Side-chain substitutions in a nanobody against a Cellulophaga acetyltransferase

The target, a GNAT family acetyltransferase from Cellulophaga: MIEIKEITAEETYPLRHEVMYPNHPFEYIKLPKDQEGKHFAVVNNAKNVTVVSLFFENDNAQFRKLATLESEQGKGYASKLLDFIIAYAKTKNAKKLWCNARVNKTNYYKKFGLKETHKTYTEAGIDFIILEMDLI

The starting binder, a nanobody of 118 residues: QVQLVESGGGLVQPGGSLRLSCAASGFAFGDSFMTWVRQAPGKGPEWIAVIFGDLSEYRTDSTKGRFTISRDNAKNTLYLQMTSLKPEDTALYYCAKYTPRKGGRDYRGPGTQVTVSS

Folding the sequences together gives this model.
């Protein structure tokens, strides 16, 4: 049975670590504002298979750490969760949704209405671009 | 064919309560994002809340927790429970099958009028 649930920041940590930073110390995956964020999972048979974290600041929302368990990738779970957080951010009257995206993933996010900005950077040998969409 | 039909609106005194219903057909209701949206005269549409599965979300800034979204999947029905109604809540209220992606089609009903007046 597939469902979306609000979860704690701590419940996102196993997937953040396993999927995104398996070769880093566990503390590397924690975010300073985790206790102030809203965190969600796609749950399949009581197991978190995709996670995401959503942060509100001023009139904007940022999502971070969208991660799908490797054995569950390619099943549309990340897309379902992204659809949900876009709707959630609208109900919280956010004006924009934005993220830091790896450049090679920009086409995926554009399907949801996110657009490239001029803000790019490189971190740990990986190229990133800030993507954003208007919510109103 | 997707159909959404709202009911339960009407004239109510300030401080009163109403329960709006949205009867849905023509799609897999339990697997969709459902929303309540209102449009007051001379204003743009305002998203009130969204629900998916058993997870519900409310807009606390504009309604301050006075409105509750819920669904009954056995009856293919979406609800909006409104309490402590104020004149500024006067609007056309409609439900929508929400598709957040660009290029997706949202479906909405014709709406039900809520008028809060003494």
């Amino acid at each position: 049975m597939i469902e979306i649930k609000e979860i704690t920041a701590e419940e996102t940590y196993p997937l953040r670590h396993e999927v995104m930073y398996p070769n880093h110390p566990f503390e590397y995956i924690k975010l300073p504002k985790d206790q102030e964020g809203k965190h969600f999972a796609v749950v399949n048979n009581a197991k978190n298979v995709t996670v995401v974290s959503l942060f509100f600041e001023n009139d904007n929302a940022q999502f971070r750490k969208l991660a799908t368990l490797e054995s569950e990738q390619g099943k549309g779970y990340a897309s379902k969760l992204l659809d949900f957080i876009i709707a959630y951010a609208k109900t919280k009257n956010a004006k924009k949704l934005w993220c830091n995206a790896r450049v090679n993933k920009t086409n995926y996010y554009k399907k949801f209405g996110l657009k490239e900005t001029h803000k790019t950077y490189t971190e740990a040998g990986i190229d990133f671009i800030i993507l954003e969409m208007d919510l109103i | 064919q997707v159909q959404l039909v709202e009911s339960g609106g009407g004239l109510v005194q300030p401080g009163g309560s109403l329960r709006l219903s949205c009867a849905a057909s023509g799609f897999a209701f339990g697997d969709s994002f459902m929303t309540w949206v209102r449009q007051a005269p001379g204003k743009g549409p305002e998203w009130i809340a969204v629900i998916f599965g058993d997870l519900s979300e409310y807009r606390t800034d504009s309604t301050k927790g006075r409105f509750t979204i819920s669904r009954d999947n056995a009856k293919n029905t979406l609800y909006l429970q409104m309490t402590s109604l104020k004149p500024e809540d006067t609007a056309l209220y409609y439900c929508a099958k929400y598709t957040p992606r660009k290029g997706g089609r949202d479906y909405r009903g014709p709406g039900t009028q809520v008028t809060v007046s003494s």

The site takes in a helical stretch of the target from K80 to K92, strand residues including I2, E3, I4 and D134, and a patch around K111 and F112. Numbering runs sequentially along each chain rather than following an antibody scheme. Every structure and every effect on binding here is computed, not measured. Each design is made from, and compared with, the best one so far, called the working design.

Problem. Does E57→D/R59→S disrupt the starting binder's association with the target?

Solution. Yes, association is predicted to suffer. These CDR2 substitutions shorten an acidic side chain and remove a positive charge. Neither this design nor the start can be placed reliably on the target, so contacts cannot explain the difference. The start remains the working design.

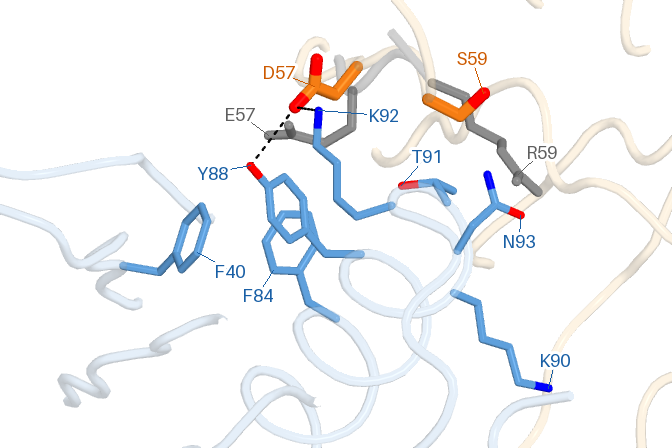
E57→D/R59→S with target F84, Y88 and T91, showing old side chains in gray, new ones in orange and target residues in blue. Here and below, any dashes link polar atoms that lie close in one sampled model; the text counts only contacts that most of the models share.

Problem. Does the F33→M design bind more tightly or more loosely than the working design?

Solution. Far more tightly, by prediction. The binder now takes a definite position, with M33 in CDR1 resting against target D83 and F84. A flexible, unbranched methionine probably fits this helix surface better than a rigid ring. F33→M is carried forward.

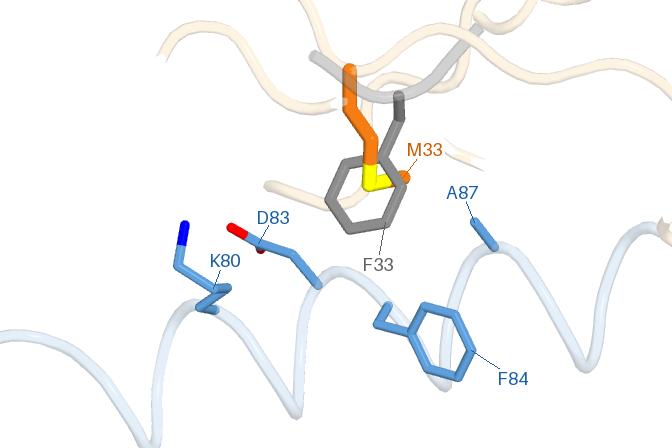
F33→M with target K80, D83, F84 and A87.

Problem. Does R101→F weaken the interaction?

Solution. Yes, the modelled interaction weakens. R101 in CDR3 lies against target D83 and F112 and forms a salt bridge with D83. Phenylalanine only grazes target K90, F112 and M133, while binder K102 comes close to the like charge of target K115. Either the lost contacts or that repulsion could contribute. The working design stays.

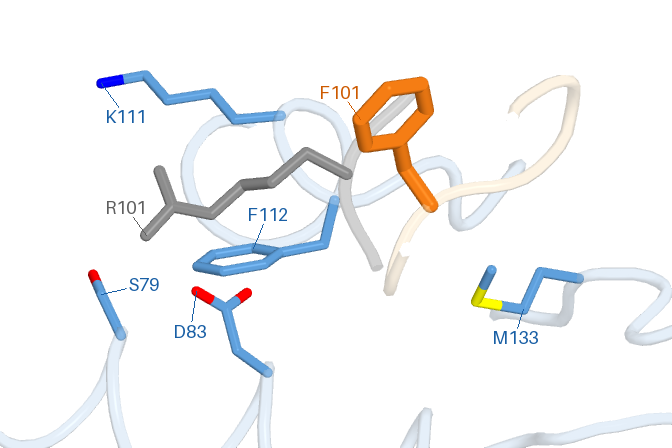
R101→F with target D83, F112 and M133.

Problem. What would you expect if F52→G were applied to the binder?

Solution. Expect much weaker binding. F52 in CDR2 sits against target I4, K80 and F84, spanning strand and helix. With glycine there, the binder has no dependable placement. The likely cause is loss of the ring's nonpolar surface, perhaps compounded by a looser backbone. F52 is kept.

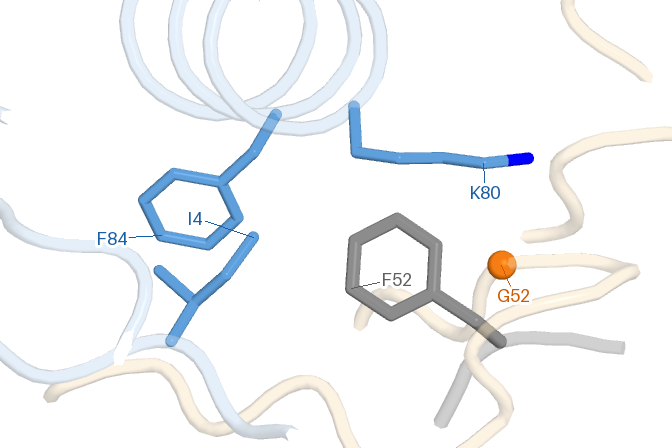
F52→G with target I4, K80 and F84.

Problem. Imagine a binder that differs from the working design only by F52→D. How would its affinity compare?

Solution. Its predicted affinity is far lower. The ring's contacts with target I4, K80 and F84 give way to an uncertain binding arrangement. Aspartate could in principle pair with the lysine, but a short, charged group seems a poor partner for the two hydrophobic residues. F52 again stays.

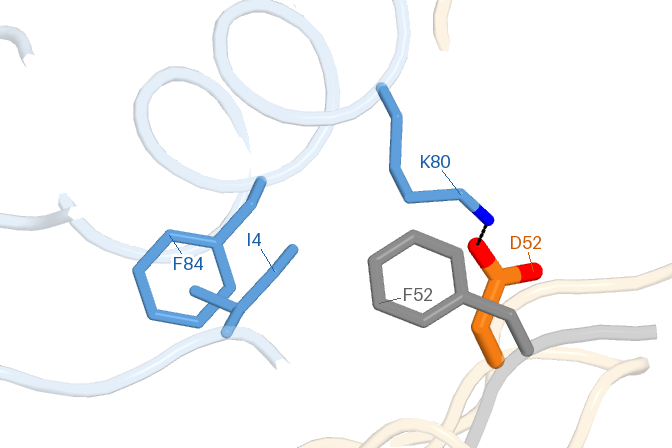
F52→D with target I4, K80 and F84.

Problem. Rate Y98→N/R101→N: helps, hurts, or neutral?

Solution. It hurts predicted binding. Y98 in CDR3 contacts target A87 and K90 and hydrogen-bonds to T91, whereas asparagine retains only A87. Binder N101 loses the salt bridge to target D83 and just brushes K111 and F112. New backbone hydrogen bonds from binder K102 and G104 to target K90 apparently do not compensate. The cost cannot be divided between the substitutions, and neither is kept.

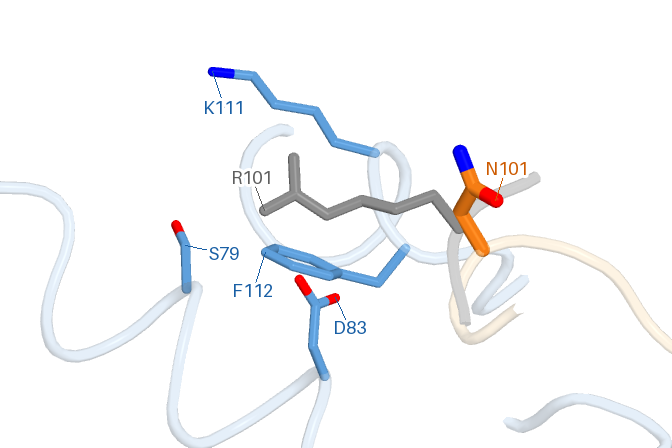
R101→N with target D83, K111 and F112.

Problem. Does Y58→N disrupt the binder's association with the target?

Solution. Yes, severely, in the model. Y58 in CDR2 covers target I4 and F84, two hydrophobic residues that binder F52 also touches. With asparagine, no convincing complex emerges. A small polar amide probably cannot supply the nonpolar contact this patch favors, so Y58 stays.

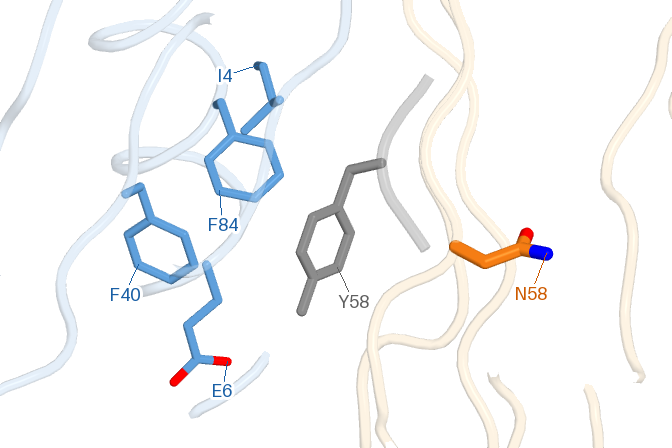
Y58→N laid onto the working design's pose, with target I4, E6, F40 and F84.

Problem. Would you say the M33→L design binds more tightly or more loosely than the working design?

Solution. More loosely, according to the prediction. Leucine touches target A87 instead of methionine's partners, D83 and F84. The two side chains are similar in size and both hydrophobic, which suggests that shape matters: branched leucine may lack methionine's reach. M33 is retained.

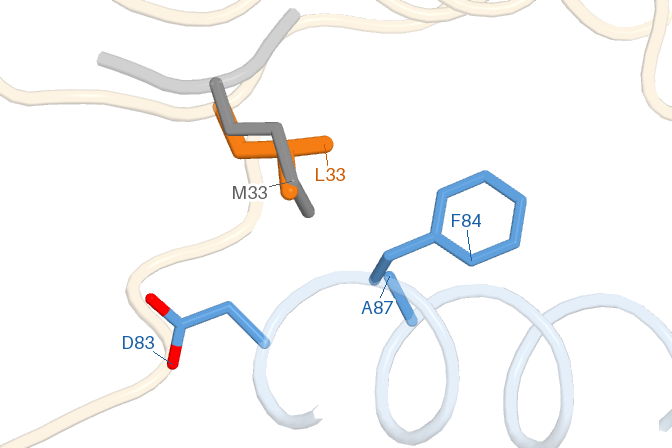
M33→L with target D83, F84 and A87.

Problem. Does S56→W weaken the interaction between binder and target?

Solution. Yes, the computed interaction is much weaker. S56 in CDR2 nestles against target I2 and hydrogen-bonds to K80. With tryptophan, the binder's position becomes uncertain. The substitution removes a hydroxyl and adds a great deal of bulk where there may be little room. It is set aside.

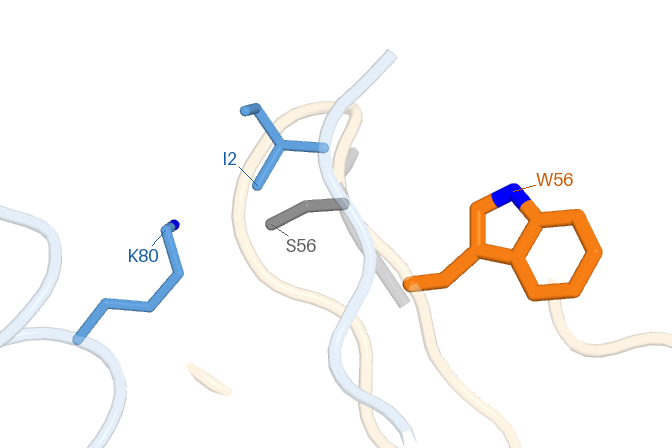
S56→W laid onto the working design's pose, with target I2 and K80.

Problem. What would you expect from applying M33→Y/D106→E?

Solution. Expect far weaker binding. Binder M33 contacts target D83 and F84, and D106 in CDR3 forms a salt bridge with target K90. The new design cannot be placed with any assurance. A ring at 33 recalls the starting phenylalanine, but the longer acid at 106 might also fit badly, so neither can be blamed alone. Both are dropped.

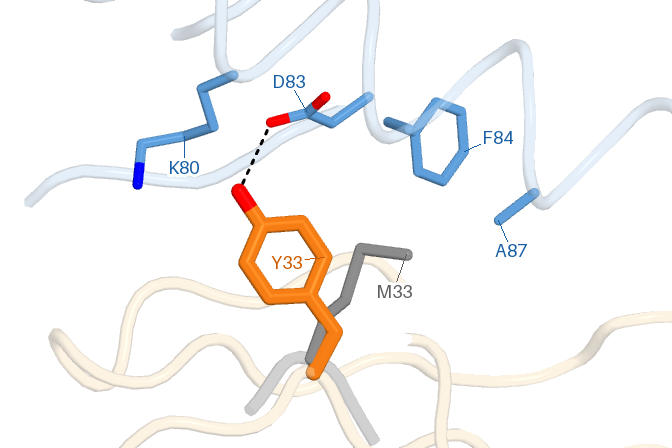
M33→Y with target K80, D83, F84 and A87.

Problem. Imagine a version that differs from the working design only by F52→W/E57→I. How would its affinity compare?

Solution. Predicted affinity is roughly unchanged. Tryptophan preserves the contacts with target I4, K80 and F84, suggesting that another aromatic ring can serve at 52. Binder I57 keeps the backbone-to-backbone hydrogen bond with target I4, adds one with I2 and leans on E3. Binder R59 also gains a salt bridge with target E3. These extra contacts bring no clear advantage, and the working design stands.

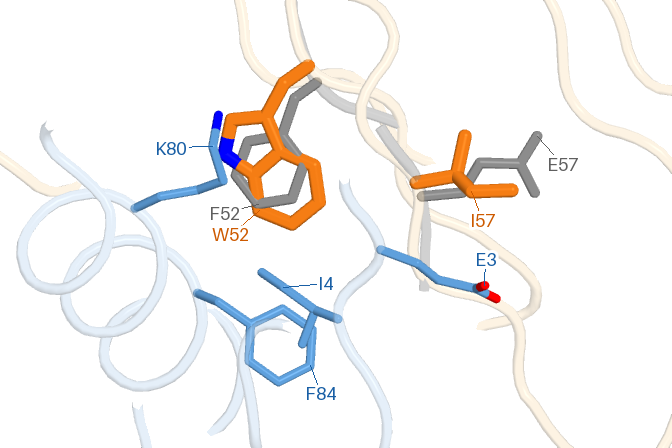
F52→W/E57→I with target E3, I4, K80 and F84.

Problem. Rate F52→D/P100→E: helps, hurts, or neutral?

Solution. It hurts predicted binding greatly. Binder F52 meets target I4, K80 and F84, while P100 in CDR3 rests on target D83 and I86. After substitution, no reliable complex is found. Glutamate might repel target D83, but F52→D already causes a large loss alone, so little can be learned about position 100. Neither substitution is kept.

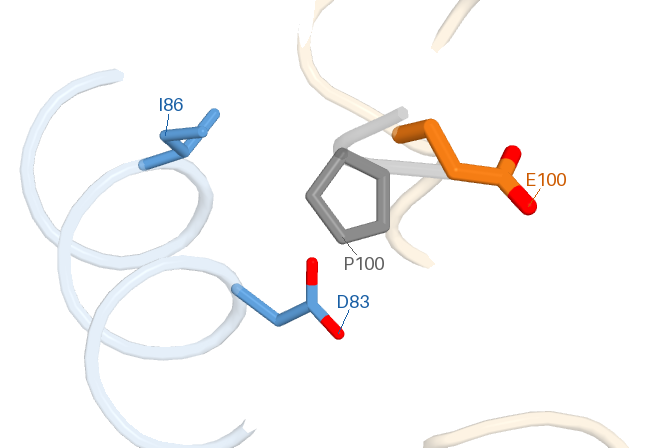
P100→E laid onto the working design's pose, with target D83 and I86.

Problem. Does F52→W/R101→K disrupt association with the target?

Solution. Yes, modelled association is poorer. Tryptophan again holds target I4, K80 and F84. Lysine keeps arginine's charge but loses the salt bridge to target D83 and scarcely reaches F112. The contacts point toward position 101, although this design does not isolate it. The working design is unchanged.

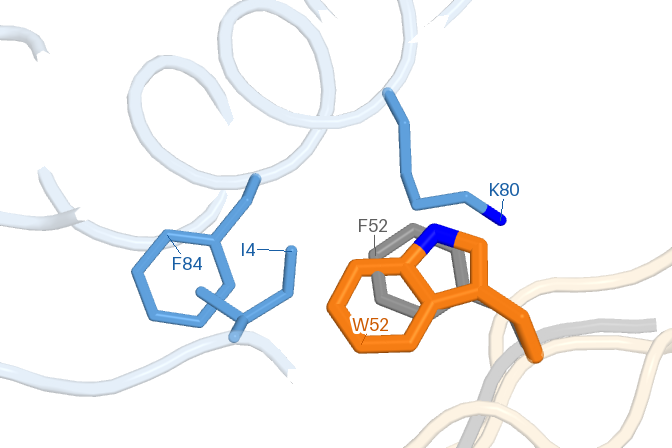
F52→W with target I4, K80 and F84.

Problem. Does the R101→L design bind more tightly or more loosely than the working design?

Solution. More loosely, as computed. Leucine gives up target D83 and only skims K111 and F112, and binder Y98 loses its contact with target K90. Like phenylalanine, this hydrophobic side chain appears to find little to settle against here. It is not adopted.

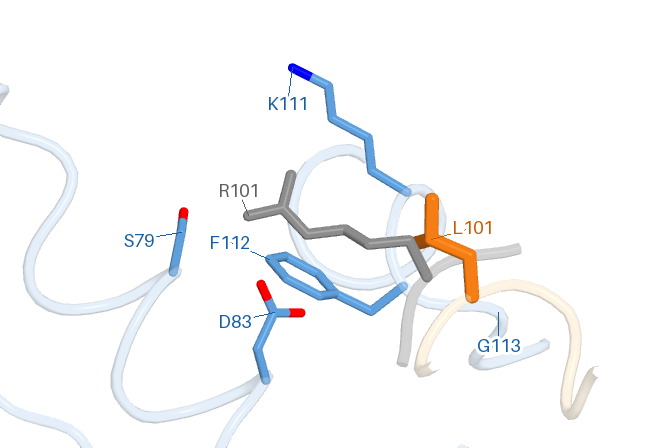
R101→L with target D83, K111, F112 and G113.

Problem. Does Y58→V/Y98→D weaken the interaction?

Solution. Yes, it is predicted to weaken. Binder V58 still touches target I4 and F84, consistent with a nonpolar preference there, but D98 retains only a faint contact with target A87. Binder W47, F52 and S56 lose contact with target A87, F84 and I2, respectively. New hydrogen bonds link binder T99 and G104 to target K90, and G104 to target D134, yet seem not to offset the lost packing. Either substitution could be responsible, and both are dropped.

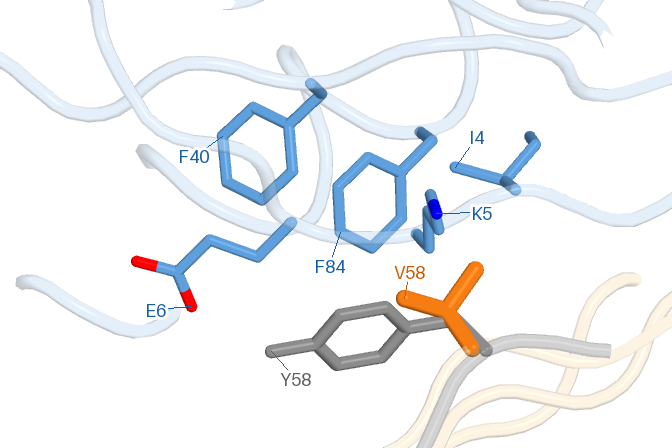
Y58→V with target I4, E6, F40 and F84.

Problem. What would you expect if E57→I/R101→D were applied?

Solution. Expect stronger binding. Binder I57 keeps the backbone hydrogen bond with target I4. D101 gives up the salt bridge to target D83 and only brushes K111, F112 and G113, and binder P100 also loses target D83. Meanwhile binder Y98 changes partners, leaving target K90 and T91 to lie against D83 and I86 and hydrogen-bond to D83.

The tyrosine's new contacts may more than replace the arginine's, so the salt bridge appears dispensable in this setting. Neither substitution is tested alone, and the credit belongs to the pair. Both join M33 in the working design.

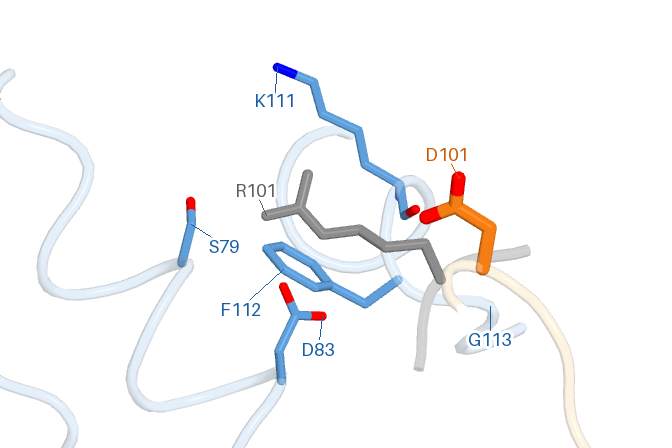
R101→D with target D83, K111, F112 and G113.

Problem. Imagine a binder that differs from this working design only by S56→M/G104→F. How would its affinity compare?

Solution. Its modelled affinity is far lower. Binder S56 touches target I2 and hydrogen-bonds to K80, while G104 in CDR3 makes backbone hydrogen bonds with target K90 and D134. With both enlarged, the binder finds no settled position. Added bulk may prevent a close approach at either place, and the serine hydroxyl is also lost, but these effects cannot be separated. Neither substitution is kept.

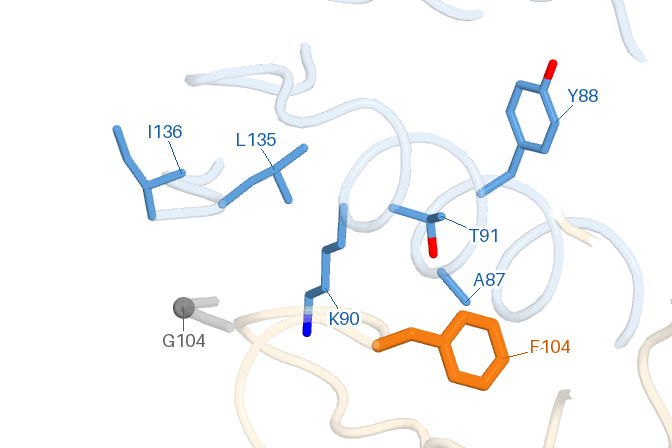
G104→F laid onto the working design's pose, with target K90, T91, L135 and I136.

Problem. Rate V50→Y: helps, hurts, or neutral?

Solution. It hurts predicted binding by a wide margin. V50 in CDR2 touches target F84, which is also surrounded by binder M33, W47, F52 and Y58. With tyrosine, no trustworthy arrangement remains, probably because the ring crowds a cluster that is already well filled. V50 stays.

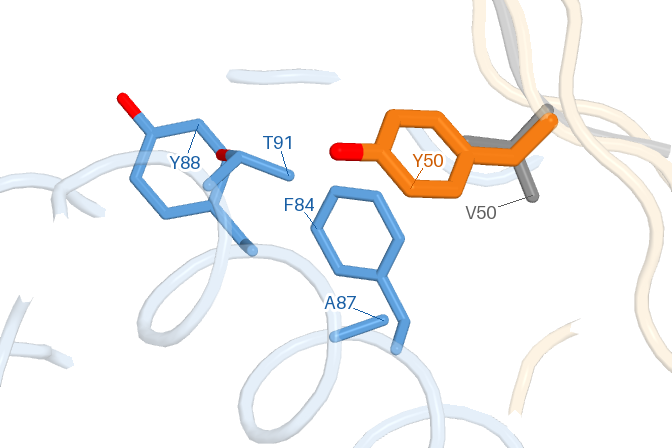
V50→Y with target F84, A87, Y88 and T91.

The best design overall carries F33→M/E57→I/R101→D: QVQLVESGGGLVQPGGSLRLSCAASGFAFGDSMMTWVRQAPGKGPEWIAVIFGDLSIYRTDSTKGRFTISRDNAKNTLYLQMTSLKPEDTALYYCAKYTPDKGGRDYRGPGTQVTVSS

It is predicted to bind far better than the start, with moderate confidence in the modelled interface.

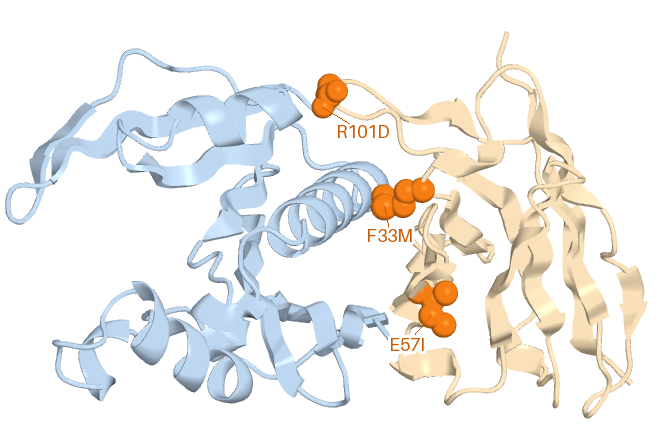
The whole final complex, with the target in pale blue, the binder in pale orange and the side chains from F33→M/E57→I/R101→D as orange spheres.

Against this target, the predictions favor a closely fitted hydrophobic cluster around target F84 and I4. On the binder, that means flexible methionine at 33, compact valine at 50, an aromatic ring at 52 and nonpolar surface at 58, where tyrosine is the best supported choice. Binder framework residues V37, P45 and W47 extend the contact along the helix to target T91.

Polar contacts border this cluster. Binder D54 and S56 engage target K80, the backbone of binder 57 pairs with target I4, and binder Y98 hydrogen-bonds to target D83. Binder K102, G104 and D106 hold target K90, with G104 also reaching target D134. Isoleucine at 57 and aspartate at 101 are favored as a pair.

The predictions argue against rings or leucine at binder position 33, glycine or aspartate at 52, asparagine at 58, bulky aromatics at 50 or 56, and phenylalanine or leucine at 101. Shortening binder Y98 or enlarging G104 also looks unfavorable, though that evidence comes only from paired substitutions.